# Mutating an antibody Fv against a FeoA-like domain

The target is a ferrous iron transporter FeoA-like domain-containing protein from Bacillota. All structures and binding effects described here are computed, with none measured in the laboratory.

Target sequence: MVELSKLKAGEKGKIVSVFLPEETAFRLRILGFSQGREITLLKRSFFSRTFLVATEDGRVGLRRKTAEKILLSAENGSVSGAE

Starting design: VH: QVQLQESGPGLVKPSETLSLTCTVSGGSISSSDDEWGWIRQPPGKGLEWIGSIFLNDFVDYNPSLKSRVTISVDTSKNQFSLKMNSMTAADTAVYYCAREEGVSAGGIYYFPHTEKFYWGQGTLVTVSS VL: QSALTQPPSVSGAPGQRVAISCTGSSAKPGARLYVHWYQQLPRTAPKLLIYGNTNRASGVPDRFSGSQSGTSASLVITGLQPEDEADYFCQSRDLRTGDTVFGTGTKVTVL

This is the structural model for those sequences.
């Protein structure tokens, strides 16, 4: 498993878990960060303070501290396998 | 309430650089979670997205134009700008600036699917010798 | 960049119904598609008509409606009025790249 903040631009992963306060976790689930959903890291800002992520439902910007709490799977996820 | 106004030259010579500015009133770019974009429309043709800047950190360009386009923000003047190099007759179009209102909370920034999308009036740029 | 395909023109007499299709060529099965519709009167900026597939923007008459299924979306105008003569564009966003994609545009003519 890997933190979203560790992806390179263009890499994908499937959501495994979100270790954030429930209010924030709920907002993320609405935005496409539900378990098993695929996301793509589009870009990192200068100094990697902000991460632009594509979900099935749109584009989402995340601060580093938020991105560090989102865990992804590339091989052993609940969906289509390694990416 | 939010208004966008394009300004810049109406005529550009082939191979030269287009420079346009969008002035924002009734709102602020500097603390905005919004996406600020440029869109063009050749006469009698469809709309083409040129690029956008958002979160004051990210710029995203149409891949077909990326090599010759730069978008920037001047927060002190509440403006954002477009530069497009190597202009040709095919670049003759009405150029629009645009804003999509974003939302931020808890270190998350996103664009809800709402009606809060704003266009400038457009400015015609003709590329001619 | 991919475009969304629209018919070049449609026409109808006052009071009739016209429909405009907007079709994506690269949408994946099961992917959620959000389509916005714009009306553009001559020499004016586009005006948002329908957002998020089905929602009318403020001030838009009930005779305008939108729908979406699979890789296709539709704008329907019932009770066609002379002032509805305009160009209509759909717009979507590629969720993987973030690219904004516009439709090819449809001229509506009122006969």
């Amino acid at each position: 498993m890997v933190e979203l903040s560790k992806l390179k631009a263009g890499e994908k992963g499937k959501i495994v878990s979100v270790f954030l306060p429930e209010e924030t976790a709920f907002r993320l689930r609405i935005l496409g960060f539900s378990q098993g959903r695929e996301i793509t890291l589009l870009k990192r800002s200068f100094f990697s303070r902000t991460f632009l992520v594509a979900t099935e439902d749109g584009r989402v910007g995340l601060r580093r501290k938020t991105a560090e709490k989102i865990l992804l799977s590339a091989e052993n996820g609940s969906v289509s396998g390694a990416e | 309430q939010v208004q966008l106004q394009e300004s810049g030259p109406g005529l550009v010579k082939p191979s030269e650089t287009l420079s346009l500015t969008c002035t924002v009133s009734g709102g602020s770019i500097s603390s905005s979670d919004d996406e600020w974009g440029w869109i063009r429309q050749p006469p009698g043709k469809g709309l083409e997205w040129i690029g956008s800047i958002f979160l004051n950190d990210f710029v995203d360009y149409n891949p077909s134009l990326k090599s010759r386009v730069t978008i920037s923000v001047d927060t002190s003047k509440n403006q954002f700008s477009l530069k497009m190099n190597s202009m040709t007759a095919a670049d003759t179009a009405v150029y629009y600036c645009a804003r999509e209102e974003g939302v931020s909370a808890g270190g998350i920034y996103y664009f809800p699917h709402t009606e809060k999308f704003y266009w400038g009036q457009g400015t015609l740029v003709t590329v001619s010798s | 960049q991919s475009a969304l395909t629209q018919p070049p023109s449609v026409s109808g007499a006052p009071g009739q119904r016209v429909a405009i299709s907007c079709t994506g060529s690269s949408a994946k099965p099961g992917a959620r598609l959000y389509v916005h519709w714009y009306q553009q009167l001559p020499r004016t900026a586009p005006k948002l008509l329908i957002y998020g597939n089905t929602n009318r923007a403020s001030g838009v008459p009930d005779r305008f409606s939108g729908s979406q299924s699979g890789t296709s979306a539709s704008l329907v105008i019932t009770g066609l009025q002379p002032e509805d003569e305009a160009d209509y564009f759909c717009q979507s966003r590629d969720l993987r790249t973030g690219d904004t994609v516009f439709g090819t545009g449809t001229k509506v003519t009122v006969l």

Antibody residues are labelled HC (heavy chain) or LC (light chain), and unlabelled residues belong to the target. Numbering is sequential along each chain.

In the starting design, CDR-H3 runs along a target strand, with HC Gly107 and HC Tyr109 hydrogen bonding backbone to backbone with Arg63 and Gly61. Between them, HC Ile108 reaches toward a helix. In CDR-H2, HC Phe58 covers a patch around Lys43 and Leu52. HC Glu35 and HC Asp60 form salt bridges with Arg59, which CDR-L3 also approaches.

Each design is built on, and compared with, the best so far, called the working design.

## HC Phe54 to Asp, LC Gly98 to Arg

HC Phe54 rests against Leu52 and Arg59, and the LC Gly98 backbone hydrogen bonds to Arg59. The predicted effect is strongly negative, and no reliable pose emerges. Losing an aromatic contact and placing positive charge beside Arg59 could both contribute.

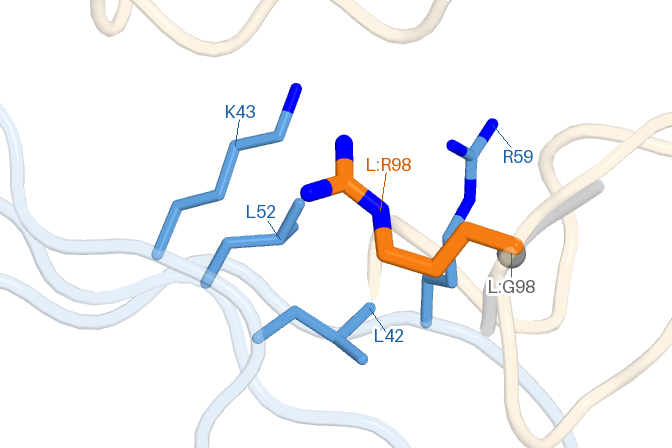
LC Gly98 to Arg, overlaid on the earlier pose near Lys43 and Arg59, with the old residue gray, the new orange and the target blue. Only one of the repeated predictions is pictured each time, with dashes for its possible hydrogen bonds; the description keeps to bonds found in a majority of the models.

## HC Tyr110 to Asp, LC Asp94 to Asn

HC Tyr110 touches Leu31, while LC Asp94 has no consistent target contact. The pair is predicted to be beneficial and enters the working design.

HC Asp110 still touches Leu31. The HC Ala105 backbone gains a hydrogen bond to Arg27, and HC Phe111 meets Leu52 and Arg59, although polar links to Lys43 and the HC Glu35 salt bridge disappear. The benefit may come from this wider rearrangement, and neither mutation can be credited alone.

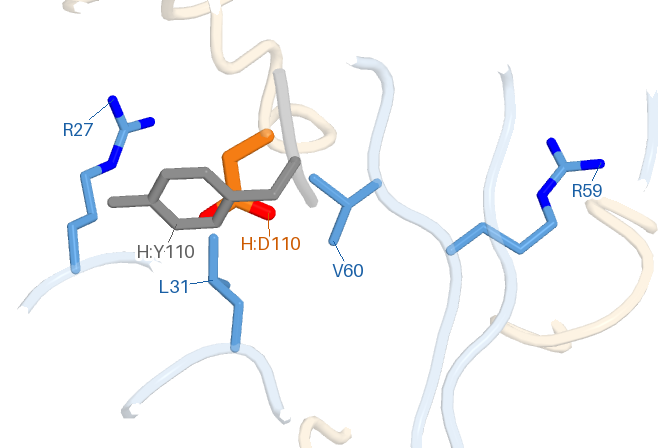
HC Tyr110 to Asp, near Arg27 and Leu31.

## HC Phe58 to Arg, LC Leu95 to Tyr, LC Gly98 to Tyr

HC Phe58 lies across Lys43, Arg44, Ser45, Thr50 and Leu52. LC Leu95 pairs its backbone with that of Arg59, which LC Gly98 grazes. This design is predicted to impair binding severely and has no dependable pose. Arginine probably suits the already positive patch poorly, and the tyrosines may crowd Arg59.

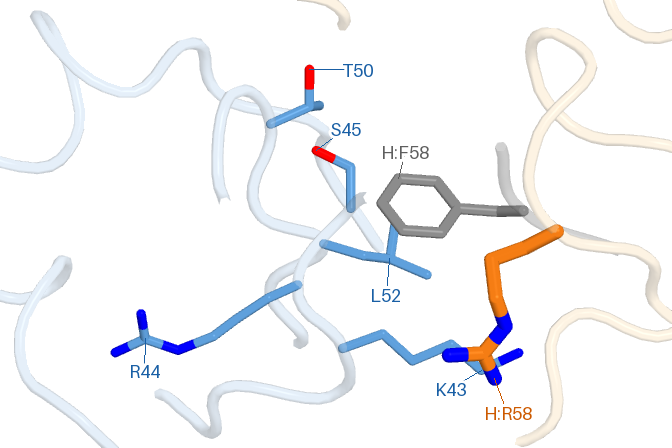
HC Phe58 to Arg, overlaid on the earlier pose near Lys43, Arg44 and Leu52.

## HC Asp57 to Trp, HC Gly107 to Ser

HC Asp57 contacts Ser45 and hydrogen bonds to the Phe46 backbone, while HC Gly107 pairs with Arg63. The mutations are predicted to be highly deleterious.

The tryptophan only brushes Phe46. The serine keeps the Arg63 pairing and bonds to Thr66, but neighbouring loop residues lose contacts with Thr24, Arg27 and Thr66. Even a small side chain here may displace the loop.

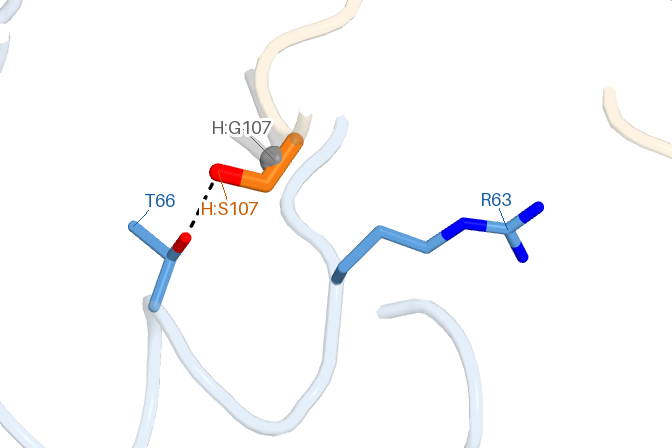
HC Gly107 to Ser, beside Arg63 and Thr66.

## HC Ala105 to Trp, HC Ile108 to Glu

The HC Ala105 backbone bonds to Arg27, and HC Ile108 nestles among Thr24, Arg27, Leu28 and Leu62. A large negative effect is predicted, with no convincing placement of the antibody. Burying a carboxylate against leucines is likely costly, though the bulky tryptophan may also interfere.

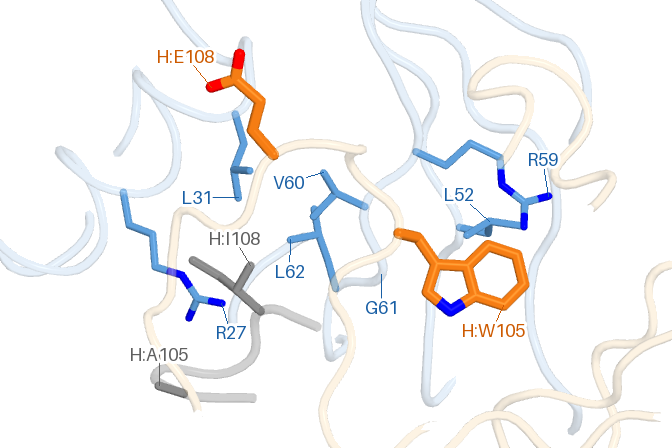
HC Ala105 to Trp and HC Ile108 to Glu, overlaid on the earlier pose near Arg27 and Leu62.

## HC Ala105 to Phe, LC Arg96 to Leu

HC Ala105 offers its backbone to Arg27. LC Arg96 leans on Glu56 and hydrogen bonds to the backbones of Thr55 and Glu56. Together the mutations are predicted to improve binding, and both are carried forward.

HC Phe105 now lies against Glu23, Thr24 and Arg27, and LC Leu96 against Asp57 and Gly58, while HC Phe111 leaves Leu52. The added nonpolar packing plausibly outweighs the lost hydrogen bonds.

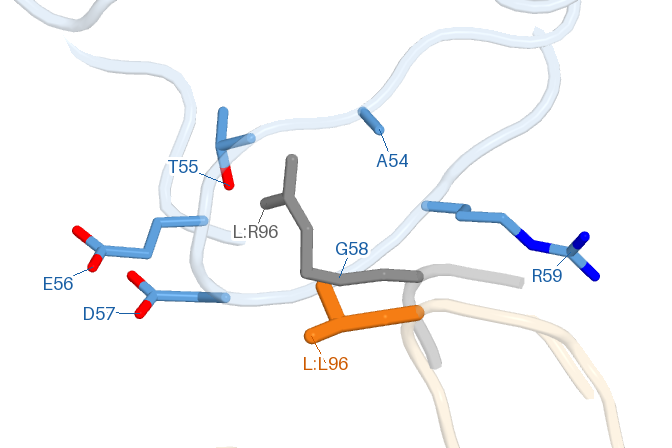
LC Arg96 to Leu, beside Glu56, Asp57 and Gly58.

## LC Leu95 to Trp, LC Gly98 to Asp

LC Leu95 bonds to the Arg59 backbone, and LC Gly98 lightly touches the same residue. The predicted effect is sharply negative, leaving the pose uncertain. Aspartate could in principle pair with Arg59, but the loop may lack room for these larger residues.

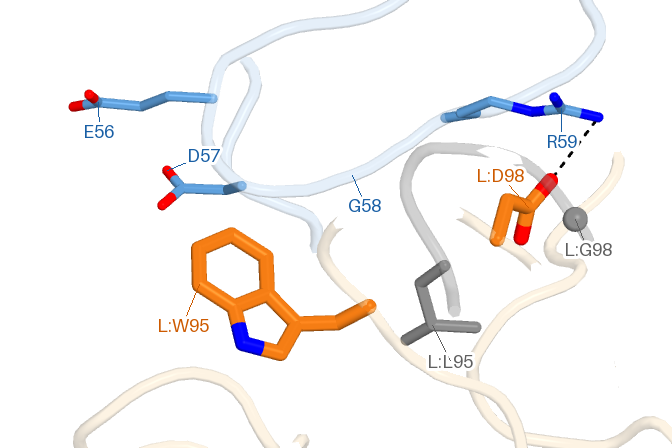
LC Leu95 to Trp and LC Gly98 to Asp, near Asp57 and Arg59.

## HC Phe105 to Tyr, HC Gly107 to Asp, LC Leu96 to Trp

HC Phe105 covers Glu23, Thr24 and Arg27, HC Gly107 pairs with Arg63, and LC Leu96 meets Asp57 and Gly58. This combination is predicted to impair binding greatly.

The tryptophan keeps the leucine's partners, and the Arg63 pairing survives. However, HC Tyr105 and HC Ile108 miss Thr24, and HC Gly106 loses its bond to Thr66. Similar losses accompany serine at HC position 107, suggesting that the loop needs glycine there.

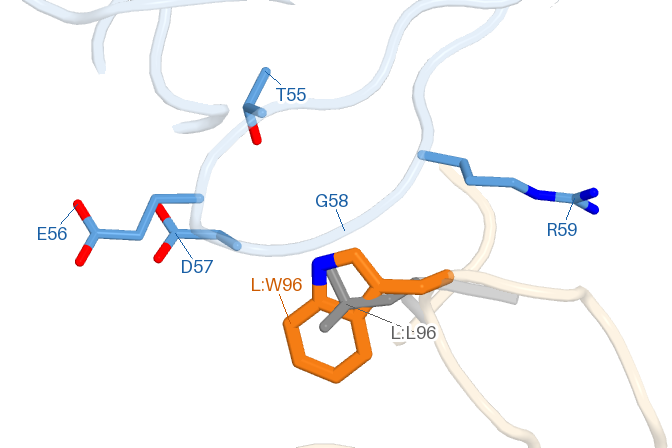
LC Leu96 to Trp, beside Asp57 and Gly58.

## HC Phe105 to Ile, HC Ile108 to Asn

Both original residues press against Thr24 and Arg27, with HC Ile108 also reaching Leu28 and Leu62. The pair is predicted to be strongly deleterious, and no trustworthy complex results. Removing the ring and putting a polar amide beside the leucines probably undermines packing on the helix.

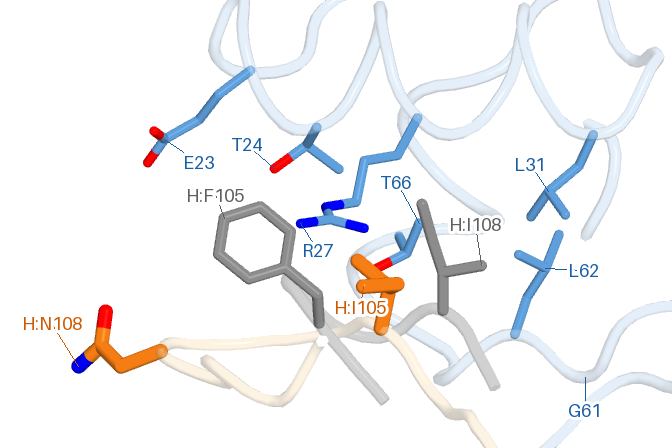
HC Phe105 to Ile and HC Ile108 to Asn, overlaid on the earlier pose near Thr24, Arg27 and Leu62.

## HC Gly106 to Gln, HC Gly107 to Asn, LC Thr97 to Asn

These residues hydrogen bond through their backbones to Thr66, Arg63 and Arg59, respectively. The predicted effect is very negative, with no settled pose. Side chains influence backbone shape, and the glycines may allow a turn that other residues resist.

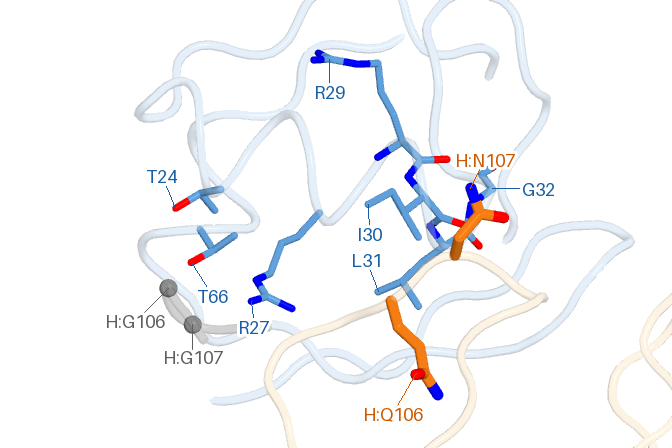
HC Gly106 to Gln and HC Gly107 to Asn, overlaid on the earlier pose near Thr24, Arg27 and Thr66.

## HC Tyr109 to Lys, HC Phe111 to Leu

HC Tyr109 lies over Gly61 and pairs with its backbone, whereas HC Phe111 only skims Arg59. The mutations are predicted to impair binding heavily, and the antibody cannot be placed reliably. Losing the tyrosine is the likelier cause, since a flat ring suits the surface that glycine leaves open on a strand.

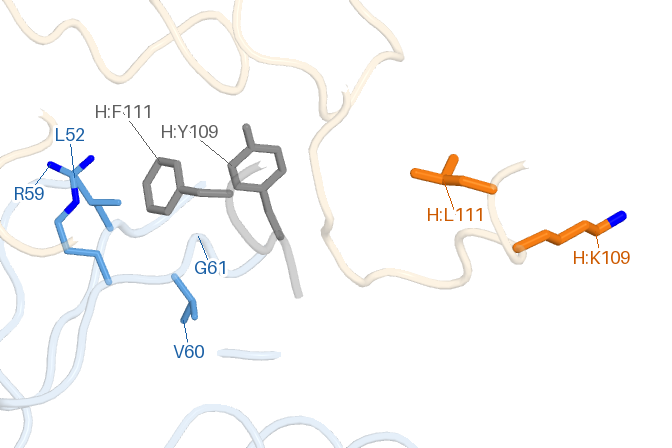
HC Tyr109 to Lys and HC Phe111 to Leu, overlaid on the earlier pose near Arg59 and Gly61.

## HC Ile108 to Ser, HC Phe111 to Trp, LC Leu95 to Lys

HC Ile108 fills the space by Leu28 and Leu62, HC Phe111 grazes Arg59, and LC Leu95 bonds to that arginine's backbone. The set is predicted to be severely deleterious and yields no credible pose. Serine probably leaves the hydrophobic site underfilled, while lysine may repel Arg59.

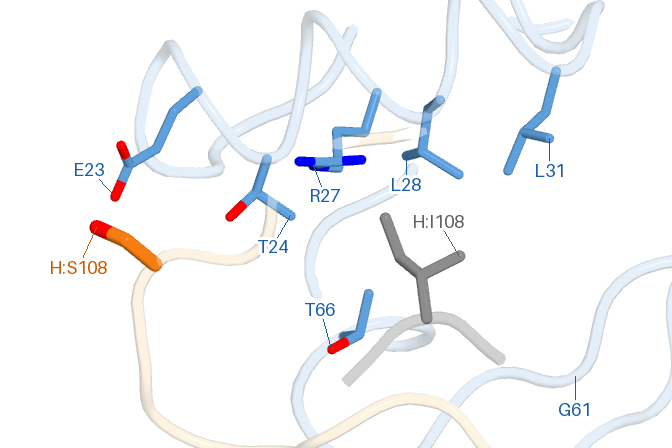
HC Ile108 to Ser, overlaid on the earlier pose near Thr24, Arg27 and Leu28.

## HC Asp110 to Tyr, HC Phe111 to Leu, LC Leu95 to Phe

HC Asp110 now scarcely reaches Leu31, HC Phe111 brushes Arg59, and LC Leu95 holds the Arg59 backbone. The predicted effect is positive, and this becomes the working design.

The restored HC Tyr110 rests on Arg27 and Leu31 and hydrogen bonds to Arg27. LC Phe95 spreads over Asp57, Gly58 and Arg59, keeping a backbone bond, while HC Leu111 has no stable contact. Polar links to Lys43 return, although HC Asp57 loses its bond to Phe46. Broader aromatic packing likely helps, and the tyrosine's return shows why an accepted mutation is worth retesting once its neighbours change.

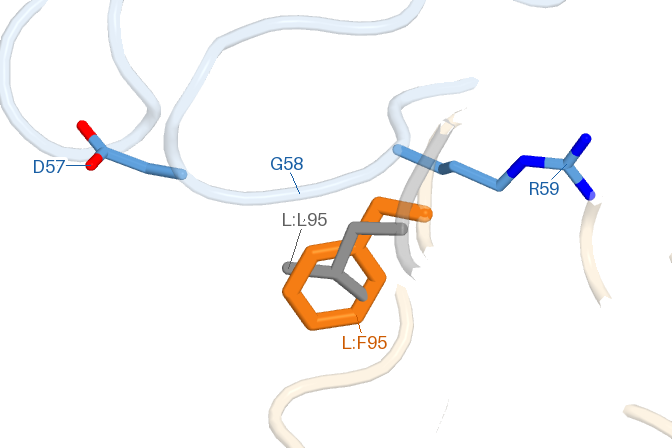
LC Leu95 to Phe, with the earlier binder overlaid on the new pose, beside Asp57, Gly58 and Arg59.

## LC Phe95 to Tyr, LC Gly98 to Leu

LC Phe95 spans Asp57 to Arg59, and LC Gly98 sits at the edge of Arg59. These mutations are predicted to be deleterious.

The leucine contacts Arg59 and HC Glu35 regains its salt bridge, but LC Tyr95 neither packs against Arg59 nor bonds to it. The leucine may nudge the arginine away from the ring.

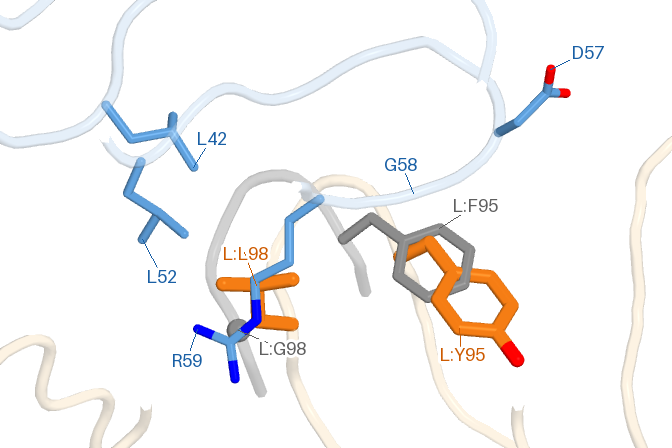
LC Phe95 to Tyr and LC Gly98 to Leu, near Asp57, Gly58 and Arg59.

## HC Tyr110 to Ile, LC Gly98 to His

HC Tyr110 engages Arg27 and Leu31, while LC Gly98 hardly meets Arg59. A strongly negative effect is predicted.

The isoleucine retains only Leu31, and HC Ile108 also loses Arg27. Histidine contacts Arg59, but LC Phe95 loses its backbone bond. Both the helix and strand contacts appear to suffer.

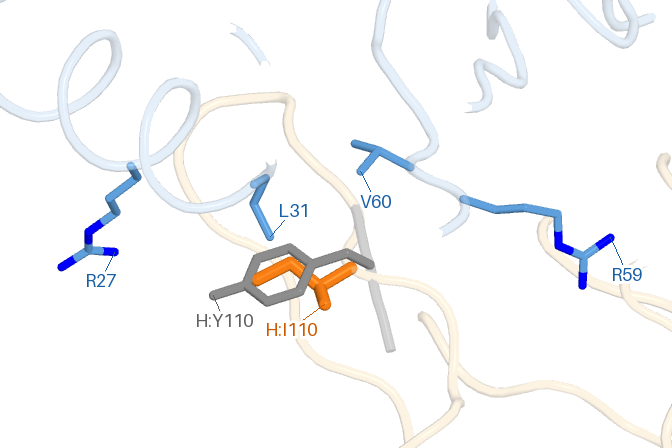
HC Tyr110 to Ile, near Arg27 and Leu31.

## HC Tyr110 to Lys, LC Gly98 to Ser

This design replaces the same tyrosine on Arg27 and Leu31 and the same glycine near Arg59. It is predicted to impair binding severely, and its pose is unresolved. Lysine may repel Arg27, and even serine could distort CDR-L3.

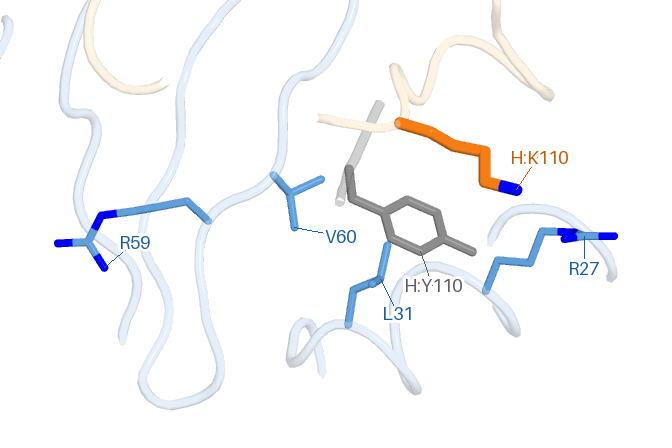
HC Tyr110 to Lys, near Arg27 and Leu31.

## HC Asp57 to Glu, LC Arg93 to Glu

HC Asp57 touches Ser45, and LC Arg93 sits close to the similarly charged Arg59. The pair is predicted to be highly deleterious, with no reliable pose. The contacts do not explain this, since one mutation is conservative and the other removes an apparent repulsion.

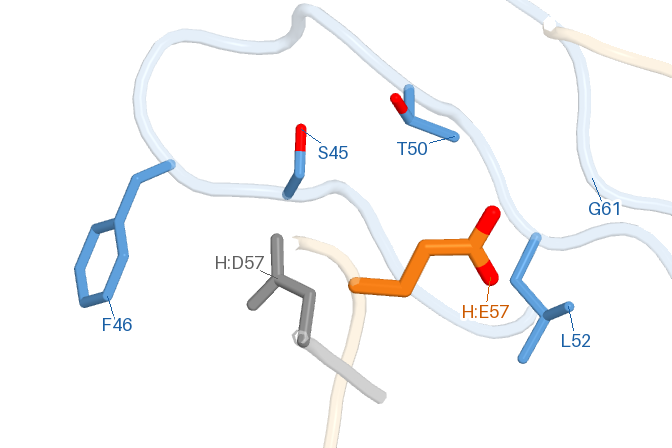
HC Asp57 to Glu, overlaid on the earlier pose near Ser45 and Phe46.

## The resulting design

The best design carries HC Ala105 to Phe, HC Phe111 to Leu, LC Asp94 to Asn, LC Leu95 to Phe and LC Arg96 to Leu. Its interface is confidently modelled, and it is predicted to bind far better than the starting design.

Final sequence: VH: QVQLQESGPGLVKPSETLSLTCTVSGGSISSSDDEWGWIRQPPGKGLEWIGSIFLNDFVDYNPSLKSRVTISVDTSKNQFSLKMNSMTAADTAVYYCAREEGVSFGGIYYLPHTEKFYWGQGTLVTVSS VL: QSALTQPPSVSGAPGQRVAISCTGSSAKPGARLYVHWYQQLPRTAPKLLIYGNTNRASGVPDRFSGSQSGTSASLVITGLQPEDEADYFCQSRNFLTGDTVFGTGTKVTVL

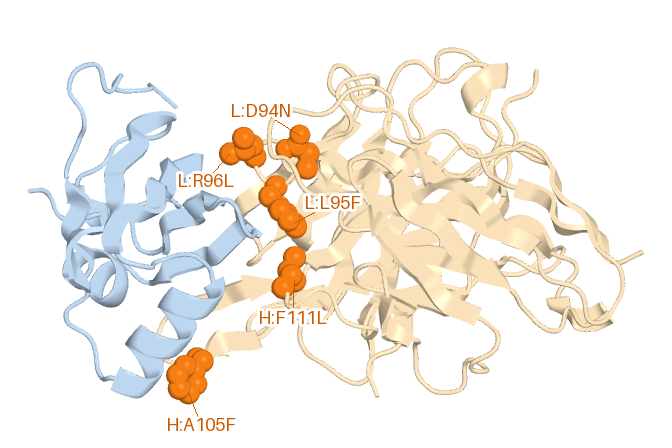
The final complex, with the target pale blue, the binder pale orange and side chains that differ from the start as orange spheres.

## What this target wants from a binder

Because the mutations come in groups, preferences at single positions are inferences. The predictions favor a CDR-H3 that pairs with the strand at Gly61 and Arg63 while covering the helix from Glu23 to Leu31. That means glycines at HC 106 and 107, hydrophobic isoleucine at HC 108, phenylalanine at HC 105, and tyrosines at HC 109 and 110, although HC 110 also tolerates aspartate.

Around this core, they favor HC Phe54 and HC Phe58 against Leu52, and acidic HC Asp60 between Lys43 and Arg59. In CDR-L3, they favor nonpolar LC Phe95 and LC Leu96, with backbone bonds to Arg59.

The predictions argue against polar residues at HC 108, new positive charge near Arg27, Lys43 or Arg59, and replacing the loop glycines. Every design that mutates HC Gly107 or LC Gly98 is predicted to impair binding, even when the new side chain adds a contact.